# Recognition of 7-carboxy-7-deazaguanine synthase by a minibinder

The target, 7-carboxy-7-deazaguanine synthase from Aquifex aeolicus: MLRNKVRKTDTLIALNEVYESIQGEGLLVGLPSVFIRLQGCNLRCPWCDQPEALSFSGRKVKLSSLINELKKFTAKHIVITGGEPFAHRELPFIVEFLLSEGYSVQIETNGTLWVEEMEKFAEGIHITCSPKGVAKYYVHPKILKYAKELKFVVDKEFSKEVLKKEEFERFLREGKVVLQPESNRKEMMEKALKIQKELLKECYTVRVIPQVHKCFDLK

The starting binder, 70 residues long: MKKLNEMTLRELANYLIENQGSESEELYQQWKITRENIEGYDDDDREYFKELLIDSFLEEYPEKEEELLN

This is the structural model for those sequences.
């Protein structure tokens, strides 16, 4: 049950930053995008490339102020990222407002949490789930249901056996798995390509996609 | 016996996992993942996740609110 929109737009959002760039990761790579980075995450991954967004200590802004800031940009695709977007109860209010303004919406999530009010929006957005080793690659069933892709960071501890979890089988069959070399490191790229080749012998095609924006020092 | 809001985040996670339990695997995983990451949390994180765990638990078990909160 949603409250009056005017009252919801007074909701405070834990905001790290907002900026326009391209989507450099996953299946939507290359798409002109505005990134809304929320402040705070439930996980502490050792290779996190946004450590400044991990703590819930930070500024809060009104949702209405956030939406006004978005009008400065040209892109019509919004990527909600962070921290962890599903750690924020206000996420459905952000998504509802963005959709009502005609934006397309993507959420980048570690997949460990769910916000129930998101279910009514989930079919109409692009959820990119990156299961994480610090959570033993656990993904919430509602995230699994609605995610359009799984993106795995291939670090030293990652193995092909992670992809063998029963709940990931649909994504393997549908070609919706992306392997991302940790920190664009050459050793991790070589590892990701080796895993890709092994999966191909098992009749699965997975994509290996680095962080494209960082190849060209884009934000 | 401490009320939920008087516990530290670690005490709360341990209590939920070891004493209360849940039929929801999703809640159980939330509690376990929180416990595994506490060492990297600052005070604001701990307060935020304490509120989140309490609210999530009482959404599933609203009948326990009077017993377990101040």

The site consists mostly of target loops. The binder's second helix lies along the target's Thr112, Leu113 and the stretch from Ala135 to Pro141. The following loop and third helix meet target Asn42 to Arg44, Ser55 to Ser57, Ala87 and Arg89.

All structures and binding effects here are computed, and only experiment could confirm them. Each trial alters the reference, the best design so far, and is judged against it.

## The second helix and the start of the third

Trial 1 changes isoleucine 33 to asparagine in the second helix, where the isoleucine rests against target Thr112, Ala135 and Tyr138. The variant is a far poorer predicted binder and has no reliable placement on the target. A polar amide probably suits this largely nonpolar patch badly.

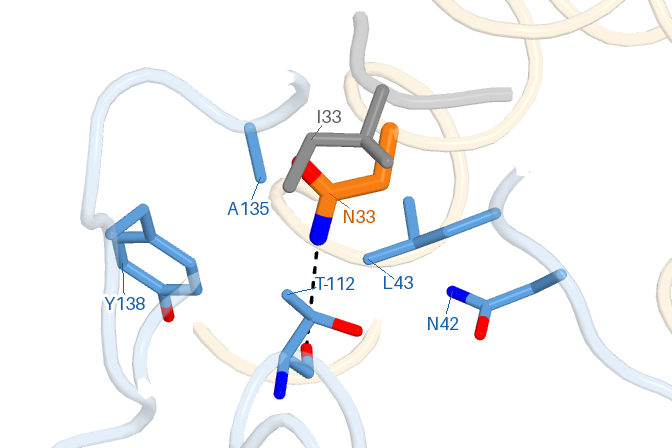
Isoleucine 33 to asparagine, with the old side chain gray, the new one orange, and target residues including Thr112, Ala135 and Tyr138 blue. In every panel, a dashed line is a polar contact in that particular model; the discussion ignores those that don't recur across predictions.

Trial 2 combines glutamate 26 to tyrosine, tyrosine 41 to methionine and aspartate 45 to phenylalanine. Glu26 touches target His140 and Pro141, Tyr41 lies against target Asn42 and Arg44, and Asp45 forms a salt bridge with that arginine. By the model, binding is far less likely. No dependable pose emerges; losing the salt bridge may contribute, but the changes cannot be separated.

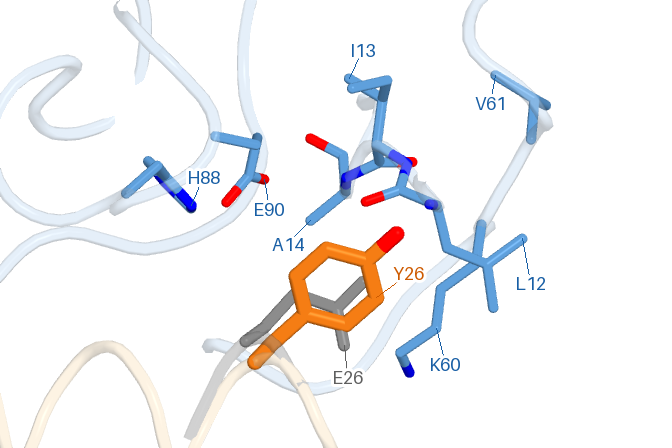
Glutamate 26 to tyrosine, with the old binder laid onto the new pose, near target Leu12, Lys60 and His88.

Trial 3 changes glutamine 29 to tryptophan, replacing a side chain that leans on target Tyr138. This is expected to reduce affinity. The indole keeps that contact and reaches target Lys136, but binder Gln30 loses target Leu113 and binder Ile33 loses Tyr138, suggesting that the large ring unsettles its neighbours.

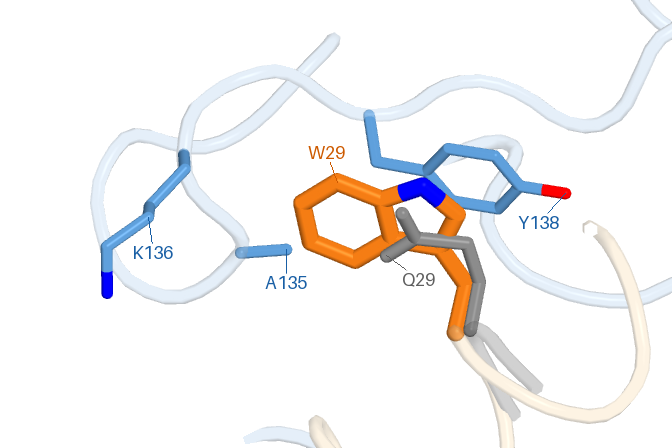
Glutamine 29 to tryptophan, beside target Ala135, Lys136 and Tyr138.

Trial 4 changes aspartate 44 to methionine early in the third helix, where the aspartate hydrogen-bonds to target Ser57. Predicted binding is far poorer, and the pose becomes uncertain. Methionine probably cannot replace the carboxylate as a partner for serine.

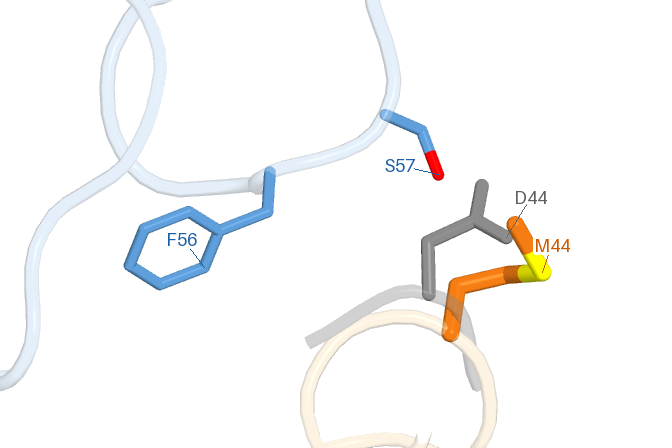
Aspartate 44 to methionine, with target Phe56 and Ser57.

Trial 5 brings together glutamine 29 to leucine, glycine 40 to glutamine and glutamate 51 to tryptophan. Gln29 touches target Tyr138, the Gly40 backbone hydrogen-bonds to target Arg44, and Glu51 grazes target Arg89. The set is expected to reduce affinity sharply. Glycine may ease the turn out of the helix, but without a credible pose the cause stays open.

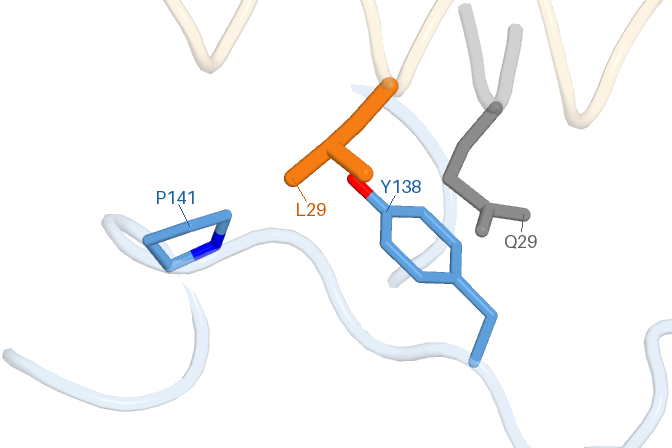
Glutamine 29 to leucine, near target Tyr138 and Pro141.

## Both helices and their connecting loop

Trial 6 changes glutamine 29 to phenylalanine, glutamine 30 to valine and tyrosine 48 to aspartate. The glutamines touch target Tyr138 and Leu113 respectively; Tyr48 lies against target Phe56 and Ala87 and hydrogen-bonds to the latter's backbone. The result is a far poorer predicted binder. In a different pose, Phe29 meets target Lys136, Val30 meets target Thr112 and Tyr138, and Asp48 pairs with target Arg89. These contacts apparently do not compensate for the original arrangement.

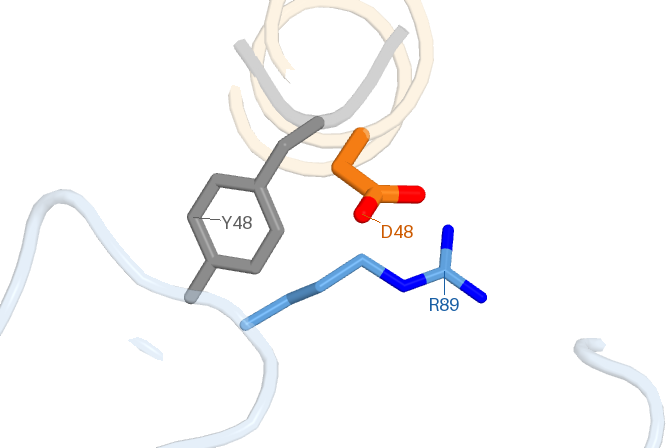
Tyrosine 48 to aspartate, with target Arg89 and the old binder laid onto the new pose.

Trial 7 pairs glutamate 36 to glycine with tyrosine 48 to histidine. Glu36 has no lasting target contact, whereas Tyr48 engages target Phe56 and Ala87. The variant is less likely to bind, by the model. His48 retains only Phe56, and binder Ile33, Tyr41 and Asp42 also shed contacts. Glycine may loosen the second helix, though this trial alone cannot assign the cost.

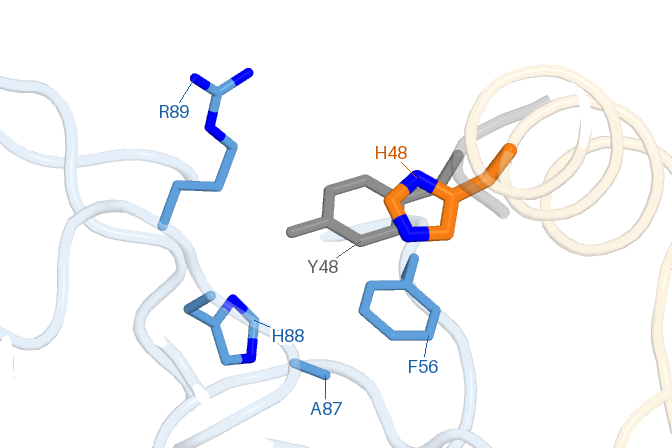
Tyrosine 48 to histidine, among target Phe56, Ala87, His88 and Arg89.

Trial 8 changes tyrosine 41 to aspartate in the connecting loop. The tyrosine rests on target Asn42 and Arg44 and hydrogen-bonds to the Asn42 backbone. A large drop in affinity is expected, and no settled pose is found. Aspartate could in principle attract the arginine, but probably lacks the ring's reach and surface.

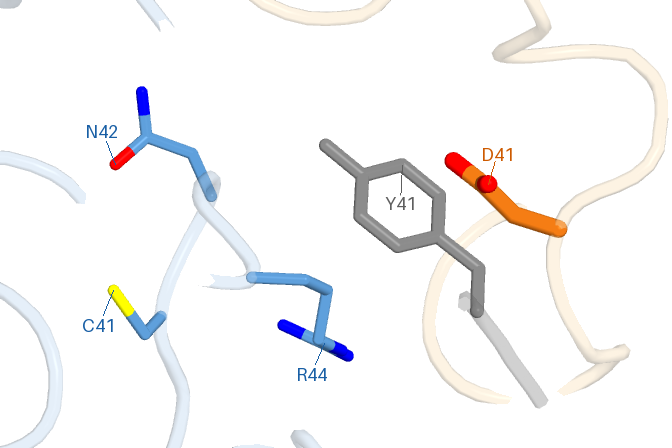
Tyrosine 41 to aspartate, beside target Cys41, Asn42 and Arg44.

Trial 9 changes glutamate 26 to phenylalanine and glutamate 51 to glutamine. The former touches target His140 and Pro141; the latter only brushes target Arg89. Predicted binding is about the same, so the starting design remains the reference. Phe26 meets target Leu113 and His140, while Gln51 has no steady partner. Gains and losses elsewhere seem to balance, and neither charge appears essential.

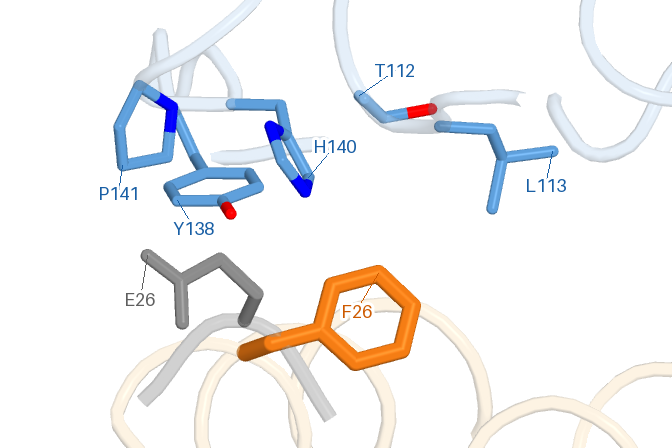
Glutamate 26 to phenylalanine, near target Leu113, His140 and Pro141.

Trial 10 joins glutamine 29 to tryptophan with aspartate 45 to tyrosine. Gln29 contacts target Tyr138, while Asp45 pairs with target Arg44 and hydrogen-bonds to the backbone of target Phe56. By the model, this design is far less likely to bind, and its placement is unreliable. The tryptophan alone costs less, which suggests that replacing the carboxylate adds to the damage.

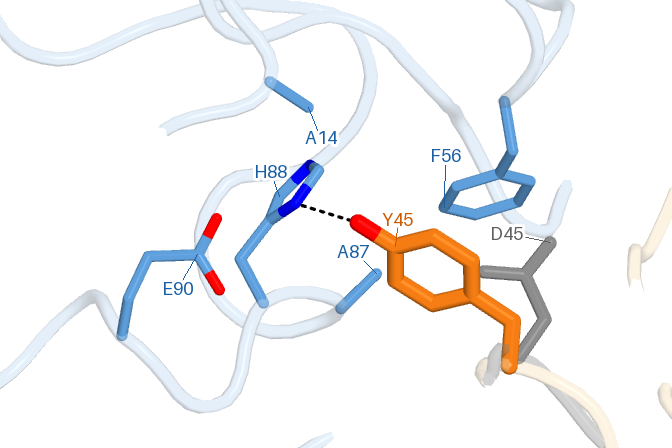
Aspartate 45 to tyrosine, with the old binder laid onto the new pose, near target Phe56, Ala87 and His88.

## The third helix at target Phe56 and Arg89

Trial 11 changes tyrosine 48 to histidine alone, at the contact with target Phe56 and Ala87. This is a better predicted binder and becomes the reference. His48 keeps the Phe56 contact and the hydrogen bond to the Ala87 backbone, while binder Asp44 gains Phe56 and binder Leu52 gains target Arg89. The smaller ring may let the helix settle closer. The comparison also implicates glycine 36 in the loss in trial 7.

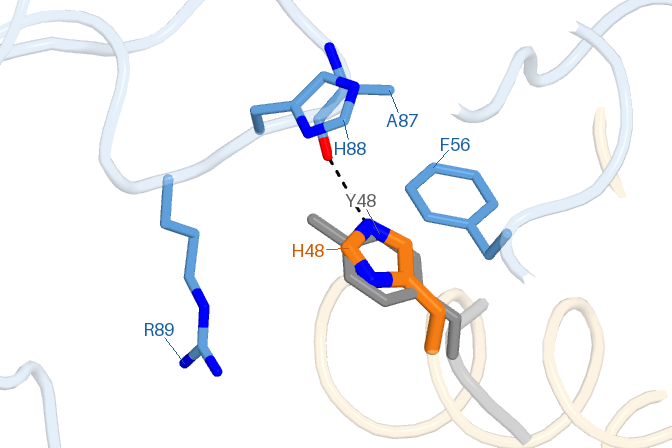
Tyrosine 48 to histidine, with target Phe56, Ala87, His88 and Arg89.

Trial 12 changes phenylalanine 49 to leucine, serine 56 to aspartate and tyrosine 61 to phenylalanine. Phe49 touches target Cys41, Asn42, Phe56 and Ala87; the other two have no persistent target contact. Together the changes are expected to enhance affinity slightly, and all are carried forward. Leu49 retains Asn42 and Phe56, binder Asp56 forms a salt bridge with target Arg89, and Phe61 remains unengaged. The new charge pair is a plausible contributor, though no trial isolates it.

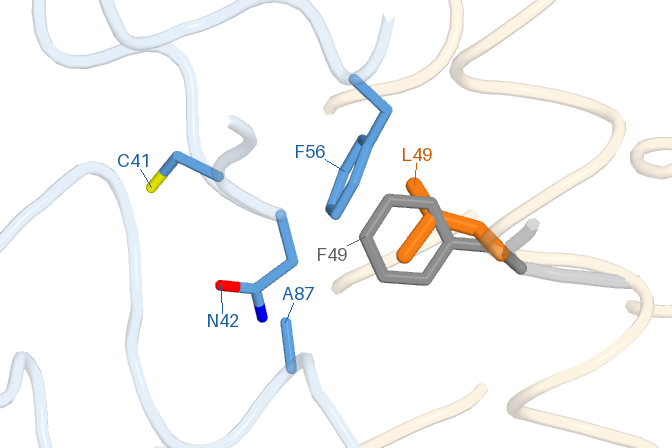
Phenylalanine 49 to leucine, among target Cys41, Asn42, Phe56 and Ala87.

Trial 13 changes leucine 49 to tyrosine, where the leucine sits against target Asn42 and Phe56. Predicted binding is far poorer. Tyr49 keeps only Asn42, and binder His48 loses its hydrogen bond to target Ala87. Since phenylalanine is tolerated here, the added hydroxyl is a likelier problem than the ring.

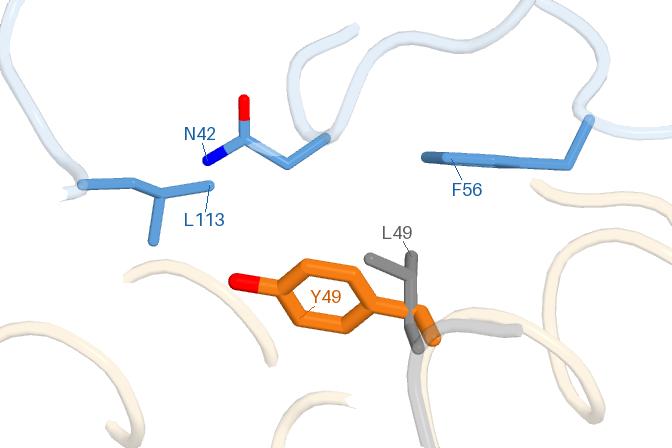
Leucine 49 to tyrosine, with target Asn42, Phe56 and Leu113.

## The second helix and the edges of the site

Trial 14 changes isoleucine 33 to histidine at the patch formed by target Thr112, Ala135 and Tyr138. Binding becomes far less likely, by the model. The pose shifts: His33 moves to target Leu43, Arg44 and Val134, and binder Glu26 leaves target His140 and Pro141. As with asparagine, a polar side chain seems unable to hold the original patch.

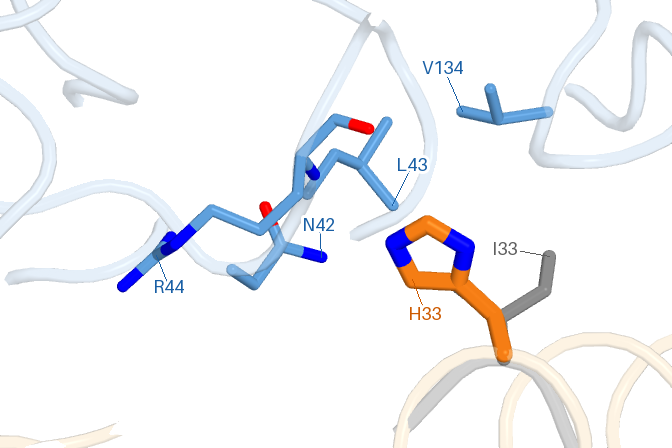
Isoleucine 33 to histidine, with the old binder laid onto the new pose, beside target Leu43, Arg44 and Val134.

Trial 15 combines glutamate 26 to tyrosine, isoleucine 33 to leucine and tyrosine 41 to threonine. On the target, Glu26 touches His140 and Pro141, Ile33 covers the patch around Ala135, and Tyr41 engages Asn42 and Arg44. The combination is expected to reduce affinity greatly. Tyr26 meets target Tyr138 and Pro141, and Leu33 preserves the isoleucine's contacts, but Thr41 merely skims Arg44. Loss of Tyr41 is the likeliest cause, consistent with trial 8, although the other changes may contribute.

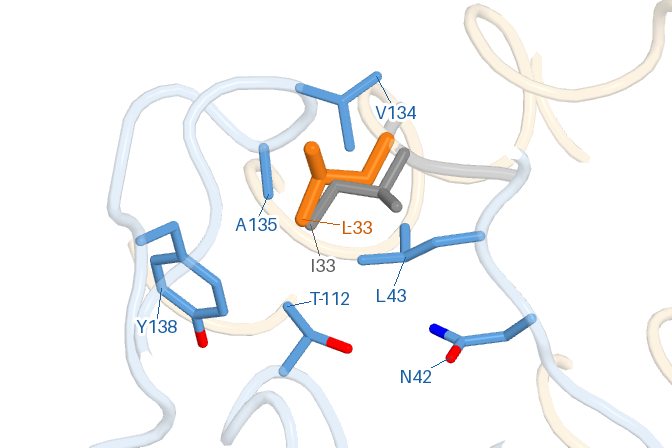
Isoleucine 33 to leucine, near target Thr112, Ala135 and Tyr138.

Trial 16 changes glutamate 26 to aspartate, histidine 48 to phenylalanine and glutamate 59 to arginine. Glu26 contacts target His140 and Pro141, and His48 engages target Phe56 and Ala87. Glu59 pairs with target Arg89, touches target Glu116 and lies near the like-charged Glu117. The variant is a comparable predicted binder, and the reference stands. Asp26 adds a hydrogen bond to target Tyr138, while Phe48 touches both of the histidine's partners without its hydrogen bond. Arg59 pairs with Glu117 but approaches Arg89, perhaps trading one repulsion for another.

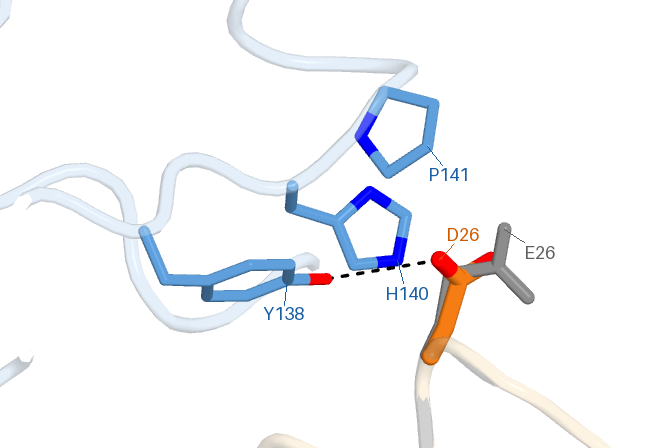
Glutamate 26 to aspartate, beside target Tyr138, His140 and Pro141.

Trial 17 changes asparagine 37 to glutamine and leucine 69 to phenylalanine. Asn37 touches target Leu43 and hydrogen-bonds to the backbone of target Arg44; Leu69, in the fourth helix, has no steady target partner. This design is slightly more likely to bind, by the model, and becomes the reference. Gln37 keeps both interactions and reaches target Val134, while Phe69 stays out of regular contact. Glutamine's extra methylene may explain the gain, but neither change is tested alone.

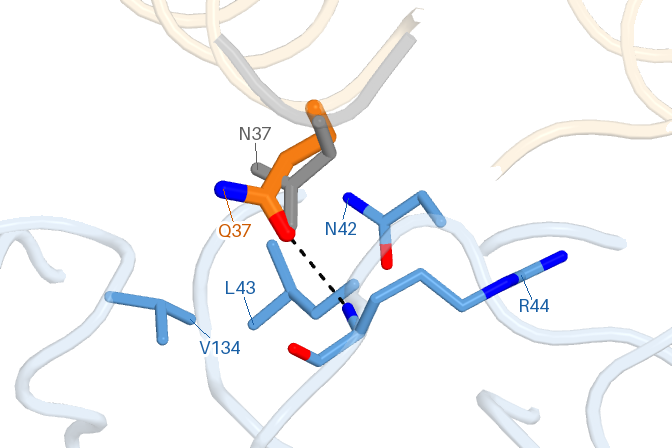
Asparagine 37 to glutamine, with target Leu43, Arg44 and Val134.

Trial 18 changes glutamate 26 to proline and leucine 58 to phenylalanine. Glu26 rests on target His140 and Pro141, and Leu58 on target Leu2. Expected affinity is essentially unchanged, and neither change is kept. Pro26 holds the same partners, while Phe58 only grazes target Arg3. Binder Asp55 gains salt bridges to target Arg3 and Arg89, possibly offsetting the loss of target Tyr138 by binder Ile33.

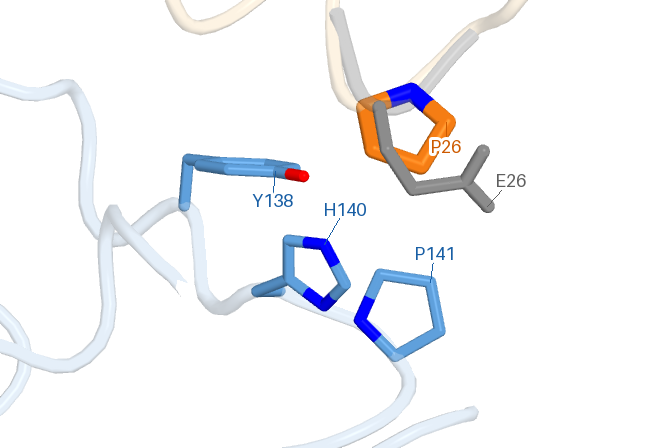
Glutamate 26 to proline, near target Tyr138, His140 and Pro141.

## The whole interface

The best design comes from trial 17 and is a far better predicted binder than the start. It carries Gln37, His48, Leu49, Asp56, Phe61 and Phe69.

Its sequence: MKKLNEMTLRELANYLIENQGSESEELYQQWKITREQIEGYDDDDREHLKELLIDDFLEEFPEKEEELFN

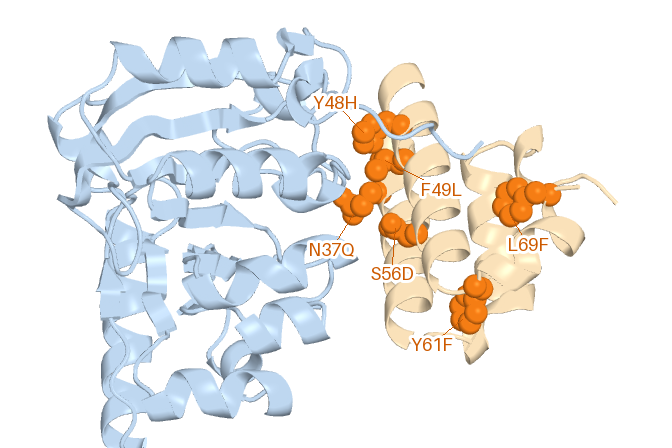
The final complex, with the target pale blue, the binder pale orange and side chains that differ from the start as orange spheres.

The predictions favor an aliphatic side chain at binder position 33, against target Thr112, Ala135 and Tyr138. They also favor keeping the binder's turn intact: Gly40 and Tyr41 against target Asn42 to Arg44, Asp44 at target Ser57, and Asp45 paired with target Arg44. Beside target Phe56, they prefer a compact, hydrogen-bonding ring at 48 and leucine or phenylalanine at 49. Glutamine at 37 and an acid at 56, facing target Arg89, have weaker support, from small gains in combined changes.

Position 26 appears permissive, with phenylalanine, aspartate and proline each occurring in designs of about unchanged predicted affinity. The predictions argue against polar residues at 33, short replacements for Tyr41, uncharged bulk at 44 or 45, tryptophan at 29, tyrosine at 49 and glycine within the helix at 36.